Substitutions in a minibinder against a DUF4440 domain-containing protein

The target is a DUF4440 domain-containing protein from Pseudomonadota.

Target sequence: MTITLNFQPIDKIRKQVKSKLWLGLVMATSLTVPTLANAEITQRDIDNYATAMAAAANAKSISRVASLVADDALISVSRKGKTTTLNKSNYLNLLQNNWSKATQYRYDIQLNNVVSSGNQAKADAVTTEVIVENNGTTRLVTTSRITFTKSGNSVLLSRAISQLVIEKH

Starting binder sequence: SEEDEEELERLVLELLDAMEEKDVERYLEVAERYIRLAWRRGVSDRAISRFFNYIEFNGGAPDEIEERFLRRWMRLLRERERQ

Computed backbone of the complex, before any changes:
Amino acid sequence: MTITLNFQPIDKIRKQVKSKLWLGLVMATSLTVPTLANAEITQRDIDNYATAMAAAANAKSISRVASLVADDALISVSRKGKTTTLNKSNYLNLLQNNWSKATQYRYDIQLNNVVSSGNQAKADAVTTEVIVENNGTTRLVTTSRITFTKSGNSVLLSRAISQLVIEKH
Amino acid sequence: SEEDEEELERLVLELLDAMEEKDVERYLEVAERYIRLAWRRGVSDRAISRFFNYIEFNGGAPDEIEERFLRRWMRLLRERERQ
């Protein structure tokens, strides 16, 4: 009986919504939604992840990218209504394939709208990969929700739910 | 207006109910109503997205709700850009 074992954070959210102060803050000024008090992952940790991942991918360094991805990570990617789930190894292989095709490769990731609780955080992400080949350029734009987990002093990607758009020029 | 704020509150509570029941279709229907009302009230896209991150993360949303919400949100954003 799984549902009877959870006095879930959802009841906490219900109480917050009914207080009217919380809803007013969300509505009136685009203020940030309240974070939970015991968050171990900071905005600086998230900023550092974004910088490190972009640097690693732009250097085409599989070991540096791997160090930013949890060993049990699952990354789902949807395109045109079809979803594929990648483990860490699958994800790293796809990056290497993109690098091998490219005469030039660029990687950018923007993380926004971070929410944190305990050793986990979730953020909106937009990842852009530009793969320049002899006969054209492919732009991969991935819009994601990424879940991070903290391991020691490091913040690792542990889950992503993503929508992919491919643009060819 | 106070009527809009009361409606937004009702919609949020219904989102939480649908999430807890894992009722994906009801969640998406209510989410779209919430988003359109929030837009009429001048709430930014950033604030809306952060709000859904908050309730889905802290409410323990199943993967299907998160995936289907992201797809619907991207569609709604594209529709708004055409106006």

Every structure here, and every gain, loss or lack of change in binding, is a computational estimate rather than a measurement.

1. The first candidate was Val43Ile, in a binder loop where the valine rested against the target's Met27. With this substitution, the binder was predicted to hold the target about as before. Isoleucine met the same methionine, so its extra carbon apparently found nothing new to cover. The starting design remained the current lead.

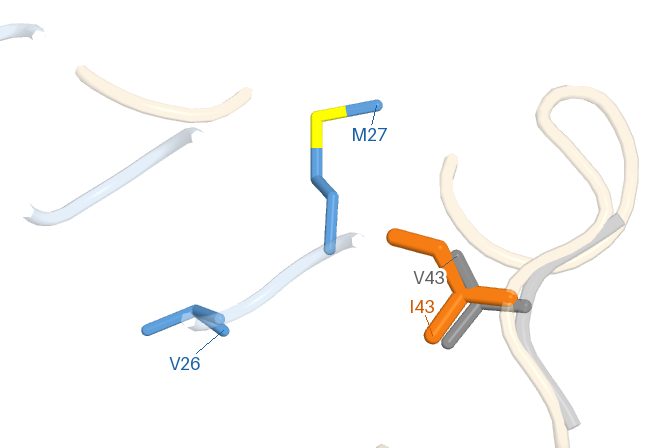
Val43Ile near Val26 and Met27, with the old side chain in gray, the new one in orange and target residues in blue. Throughout, dashed lines are the polar contacts of just the one model drawn; the text follows the consensus of the predictions, so the two can differ.

2. Tyr34Lys changed a residue in the binder's second helix that only grazed the target's Val26. This candidate came out as a far weaker predicted binder than the current lead and was dropped. No reliable bound arrangement emerged, so there were no new contacts to read. The tyrosine may have supported the binder's own fold, a job poorly suited to a flexible, charged lysine.

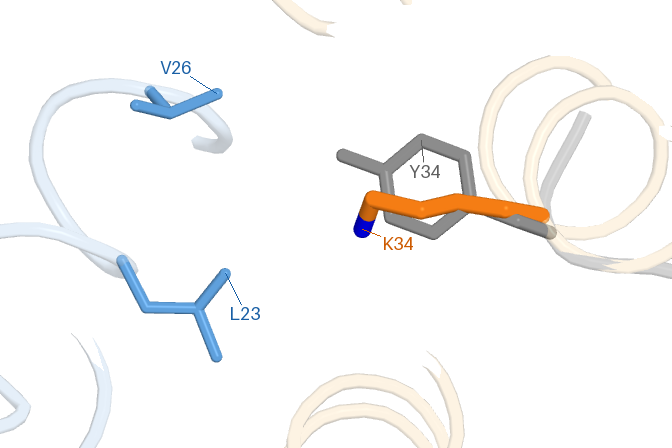
Tyr34Lys laid onto the earlier design's pose, near target Leu23 and Val26.

3. Arg46Glu reversed a charge in the third helix, where the arginine brushed the target's Ser30 and Asn113. The substitution reinforced the modelled interaction, and this candidate became the current lead. Glutamate made only glancing contact with Asn113, and binder Leu70 lost touch with target Ser162, so the contacts did not explain the gain. A negative charge may suit this end of the helix, or the target's overall positive charge.

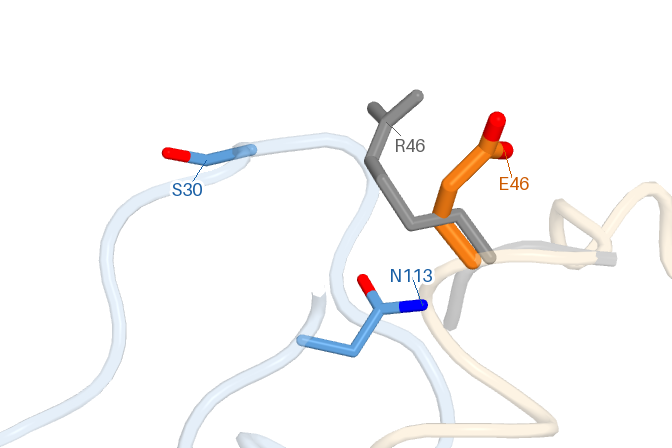
Arg46Glu beside target Ser30 and Asn113.

4. Trp73Tyr replaced a fourth-helix tryptophan that had no consistent contact with the target. Predicted binding moved downward relative to the current lead, which stayed in place. Tyrosine made no lasting contact either, and a few contacts were actually gained elsewhere, including binder Leu8 with target Met27. The interface offered no clear explanation, though the larger ring may have helped hold the binder's helices together.

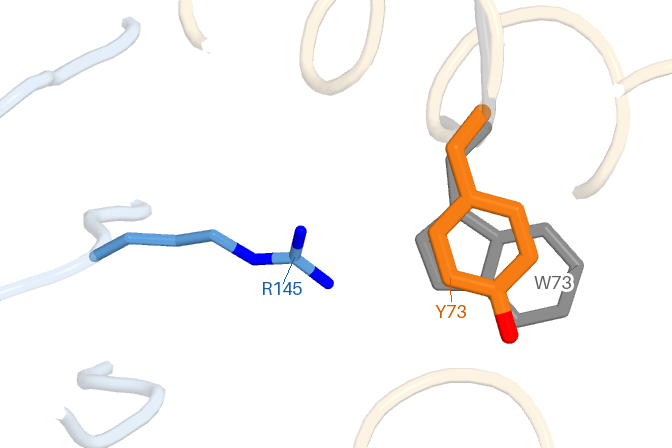
Trp73Tyr with target Arg145.

5. Leu70Gln altered a fourth-helix residue that lay against Thr143, Ser144 and Gln163 on the target's strands. It left the modelled binder far less sticky and was rejected. Glutamine shifted toward target Ile161 and Arg145, hydrogen bonding to the latter. Elsewhere, binder Glu9 lost its salt bridge to target Lys20, and binder Phe51 and Glu67 lost contacts with target Val26 and Ser78, respectively. The new hydrogen bond probably could not repay the loss of nonpolar packing. Even polar target residues offer carbon surfaces for a hydrophobic side chain to cover.

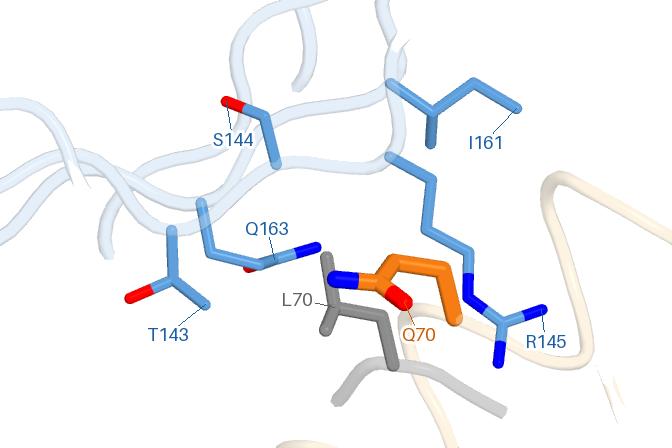
Leu70Gln among target Thr143, Ser144, Arg145, Ile161 and Gln163.

6. Ile55Lys changed a third-helix residue that sat against the target's Ile13. The candidate lost a great deal of predicted affinity and was discarded. It had no dependable pose on the target. A likely reason was that lysine brought a charge into a hydrophobic spot, where shedding its surrounding water would be costly.

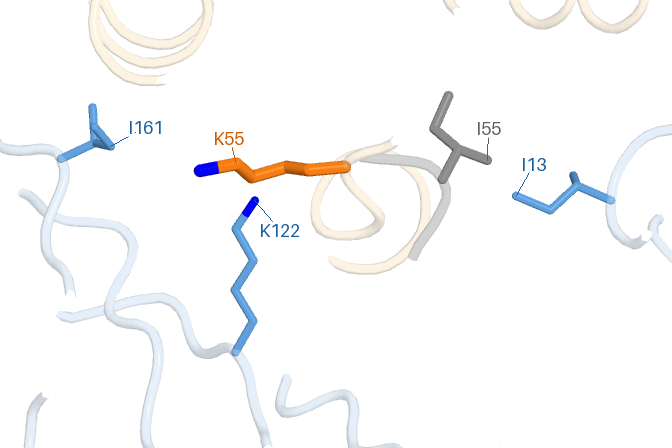
Ile55Lys laid onto the earlier design's pose, with target Ile13, Lys122 and Ile161.

7. Glu20Asp shortened a first-helix acid that formed a salt bridge with the target's Arg14 while lying close to the like-charged Asp11. With aspartate in place, the binder was expected to bind much as before, so the current lead stood. The shorter side chain kept the salt bridge, touched target Ile10 and no longer approached Asp11. Keeping the charge seemed to matter more than its exact reach.

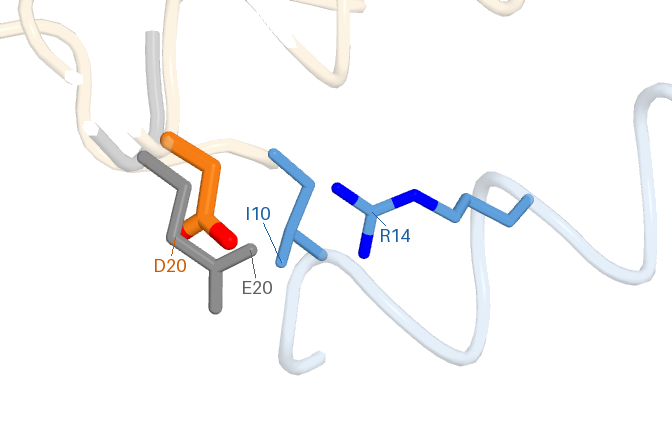
Glu20Asp beside target Ile10 and Arg14.

8. Leu16Ala trimmed a first-helix leucine nestled against the target's Ile10, Ile13 and Arg14. The candidate was predicted to be neither appreciably stronger nor weaker and was not kept. Alanine only skimmed Ile10 and Arg14, and binder Tyr54 lost contact with Ile13, but binder Met19 now reached Ile10. That neighbor may have partly compensated, and the leucine appeared less essential than its contacts suggested.

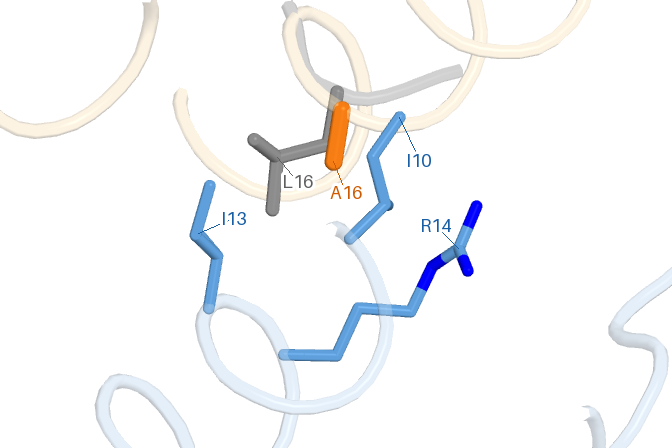
Leu16Ala facing target Ile10, Ile13 and Arg14.

9. Arg50Asn replaced a third-helix arginine that, in the current lead, made only light contact with the target's Ser30, Asn113, Val114 and Val115. The computed interaction was severely undermined, and the substitution was dropped. Asparagine hydrogen bonded to target Thr32 and settled against Asn113, while binder Glu9 lost contact with target Val17. Closer local contact thus accompanied a poorer result. Asparagine's weaker preference for helices may have contributed, as may the loss of arginine's length or charge.

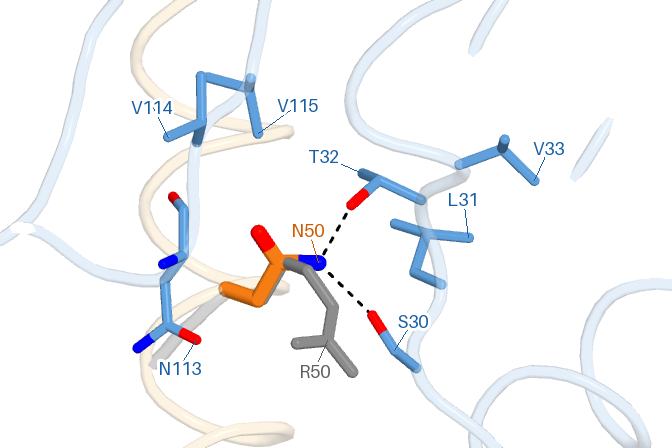
Arg50Asn with target Ser30 through Val33 and Asn113 through Val115.

10. Arg50Gly removed that same lightly contacting side chain altogether. Per the model, binding moved downward, though less than with asparagine, and the current lead was retained. Glycine was left at the fringes of target Asn113 and Asp124. Among several shifts, binder Glu9 again lost target Val17, and binder Tyr54 gained target Val115 as binder Asn53 lost it. Both replacements suggested that arginine helped keep this region seated. Helix preference could not be the whole story, since glycine is usually the poorer helix former yet did less harm.

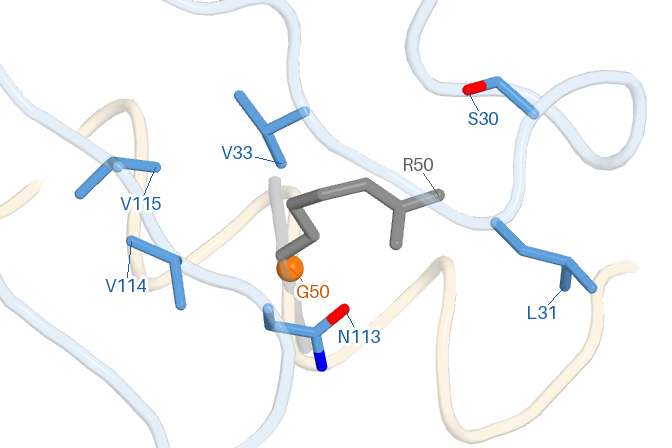
Arg50Gly with target Ser30, Leu31, Val33 and Asn113 through Val115.

11. Glu20His revisited the binder acid paired with the target's Arg14 and lying near Asp11. It rendered the binder less sticky in the prediction and was set aside. Histidine leaned on target Phe7 and Ile10 but formed no salt bridge. Binder Glu9 also lost its bridge to target Lys20, and binder Glu67 its hydrogen bonds to target Ser78 and Thr83. Given that aspartate had been tolerated, the missing negative charge was the likeliest cause.

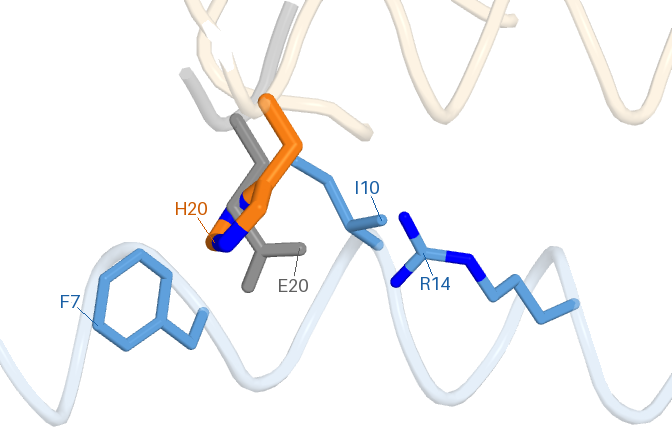
Glu20His near target Phe7, Ile10 and Arg14.

12. Ile55Val took one carbon from the binder residue resting on the target's Ile13. The candidate roughly kept its predicted affinity and did not displace the current lead. Valine scarcely reached Ile13, while binder Asn58 gained side-by-side contact and a backbone hydrogen bond with target Gln8. Set beside the lysine result, this suggested that position 55 needed nonpolar character more than a precise size.

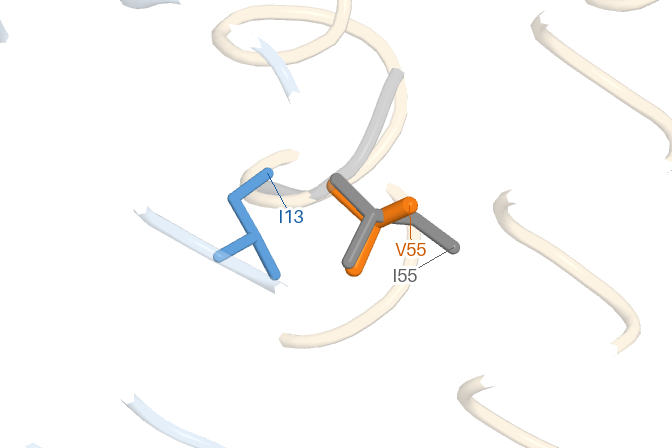
Ile55Val beside target Ile13.

13. Leu70Phe put an aromatic ring where the binder's leucine met target Thr143, Ser144 and Gln163. With it, the binder was predicted to bind more tightly, and the candidate, still carrying Arg46Glu, became the current lead. Phenylalanine spread across target Thr143, Ser144, Arg145, Ile161 and Ser162. Binder Glu67 traded its hydrogen bonds with target Ser78 and Thr83 for one with Ser76, to which binder Arg71 also bonded. The broad nonpolar ring probably covered this strand surface better than leucine, consistent with polar glutamine's poor showing.

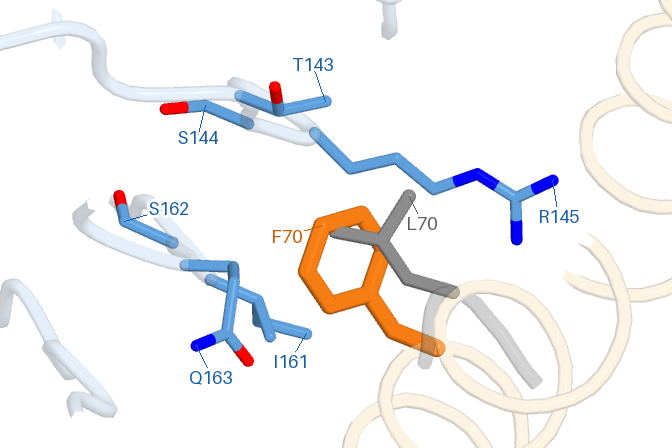
Leu70Phe over target Thr143 through Arg145 and Ile161 through Gln163.

14. Phe57Leu replaced a third-helix ring that lay against the target's Val115, Ser116, Ser117, Gln120, Ala121 and Lys122. This candidate was a far stronger predicted binder and took over as the current lead. Leucine touched the same residues, so the visible differences lay nearby. Binder Asn53 and Glu56 now leaned on target Lys122, and binder Tyr54 on target Val115, although Asn53 stopped packing against target Arg145. The smaller side chain may have let the helix settle more snugly onto the strands.

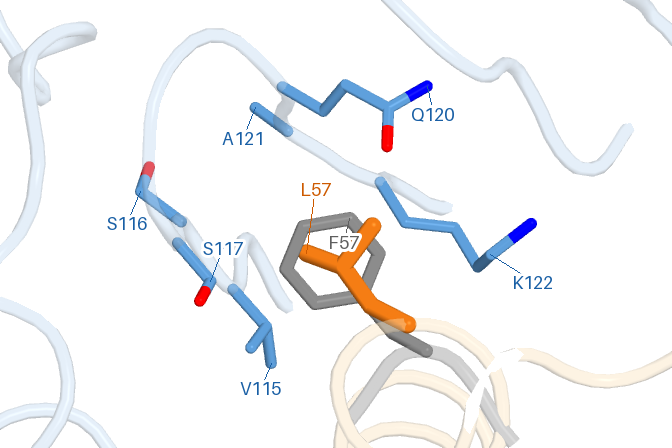
Phe57Leu against target Val115 through Ser117 and Gln120 through Lys122.

15. Arg71Phe changed a fourth-helix arginine that touched the target's Ser78 and hydrogen bonded to Ser76 and the backbone of Ser162. The modelled interaction was essentially undisturbed, and the current lead was kept. Phenylalanine gave up those hydrogen bonds and lay against Ser78 and Ile161, while binder Asn53 regained its packing with target Arg145. Nonpolar contact apparently about balanced the lost polar bonds.

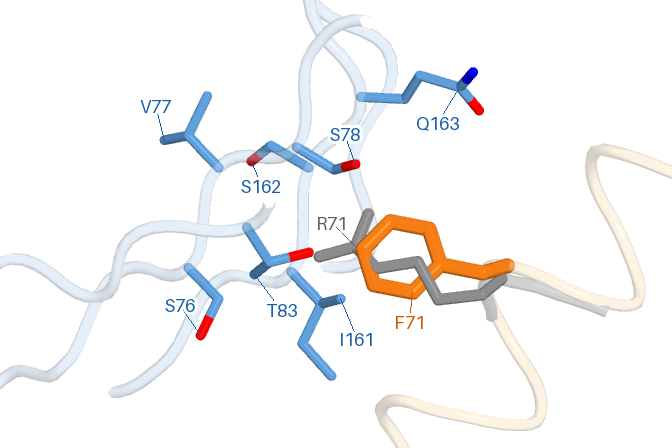
Arg71Phe with target Ser76 through Ser78, Thr83 and Ile161 through Gln163.

The best design overall was candidate 14, Arg46Glu/Phe57Leu/Leu70Phe. It was predicted to bind far better than the starting design, with a confidently modelled interface.

Final binder sequence: SEEDEEELERLVLELLDAMEEKDVERYLEVAERYIRLAWRRGVSDEAISRFFNYIELNGGAPDEIEERFFRRWMRLLRERERQ

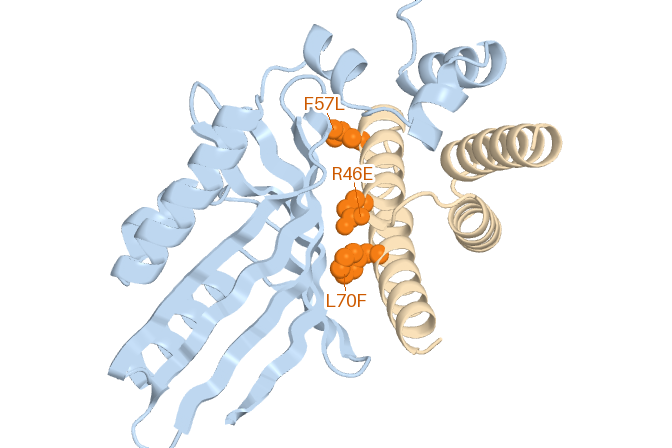
The final complex, with the target in pale blue, the binder in pale orange and the side chains that differ from the start as orange spheres.

The predictions favored hydrophobic side chains sized to each patch of the target's strands. At binder position 57, facing target Val115 to Lys122, that meant leucine over phenylalanine. At position 70, facing target Thr143 to Arg145, Ile161 and Ser162, it meant phenylalanine over leucine. Against the target's helical region, they favored a nonpolar binder residue 55 near Ile13 and an acid of either length at binder position 20 for Arg14. They also preferred glutamate at binder position 46 and retention of Tyr34, Arg50 and Trp73, despite little direct contact. Positions 16, 43 and 71 each tolerated the one substitution tried.

The final model also placed binder Val12, Leu13, Phe51 and Tyr54 on the target's helical region, with binder Asn53 hydrogen bonding to target Asp124 and Arg145. Binder acids at 9, 17, 56, 63, 66 and 67 paired with target lysines and arginines, though none of these positions was tested by substitution. The predictions argued most strongly against lysine at binder position 34 or 55, asparagine at 50 and glutamine at 70, and less strongly against histidine at 20, glycine at 50 and tyrosine at 73.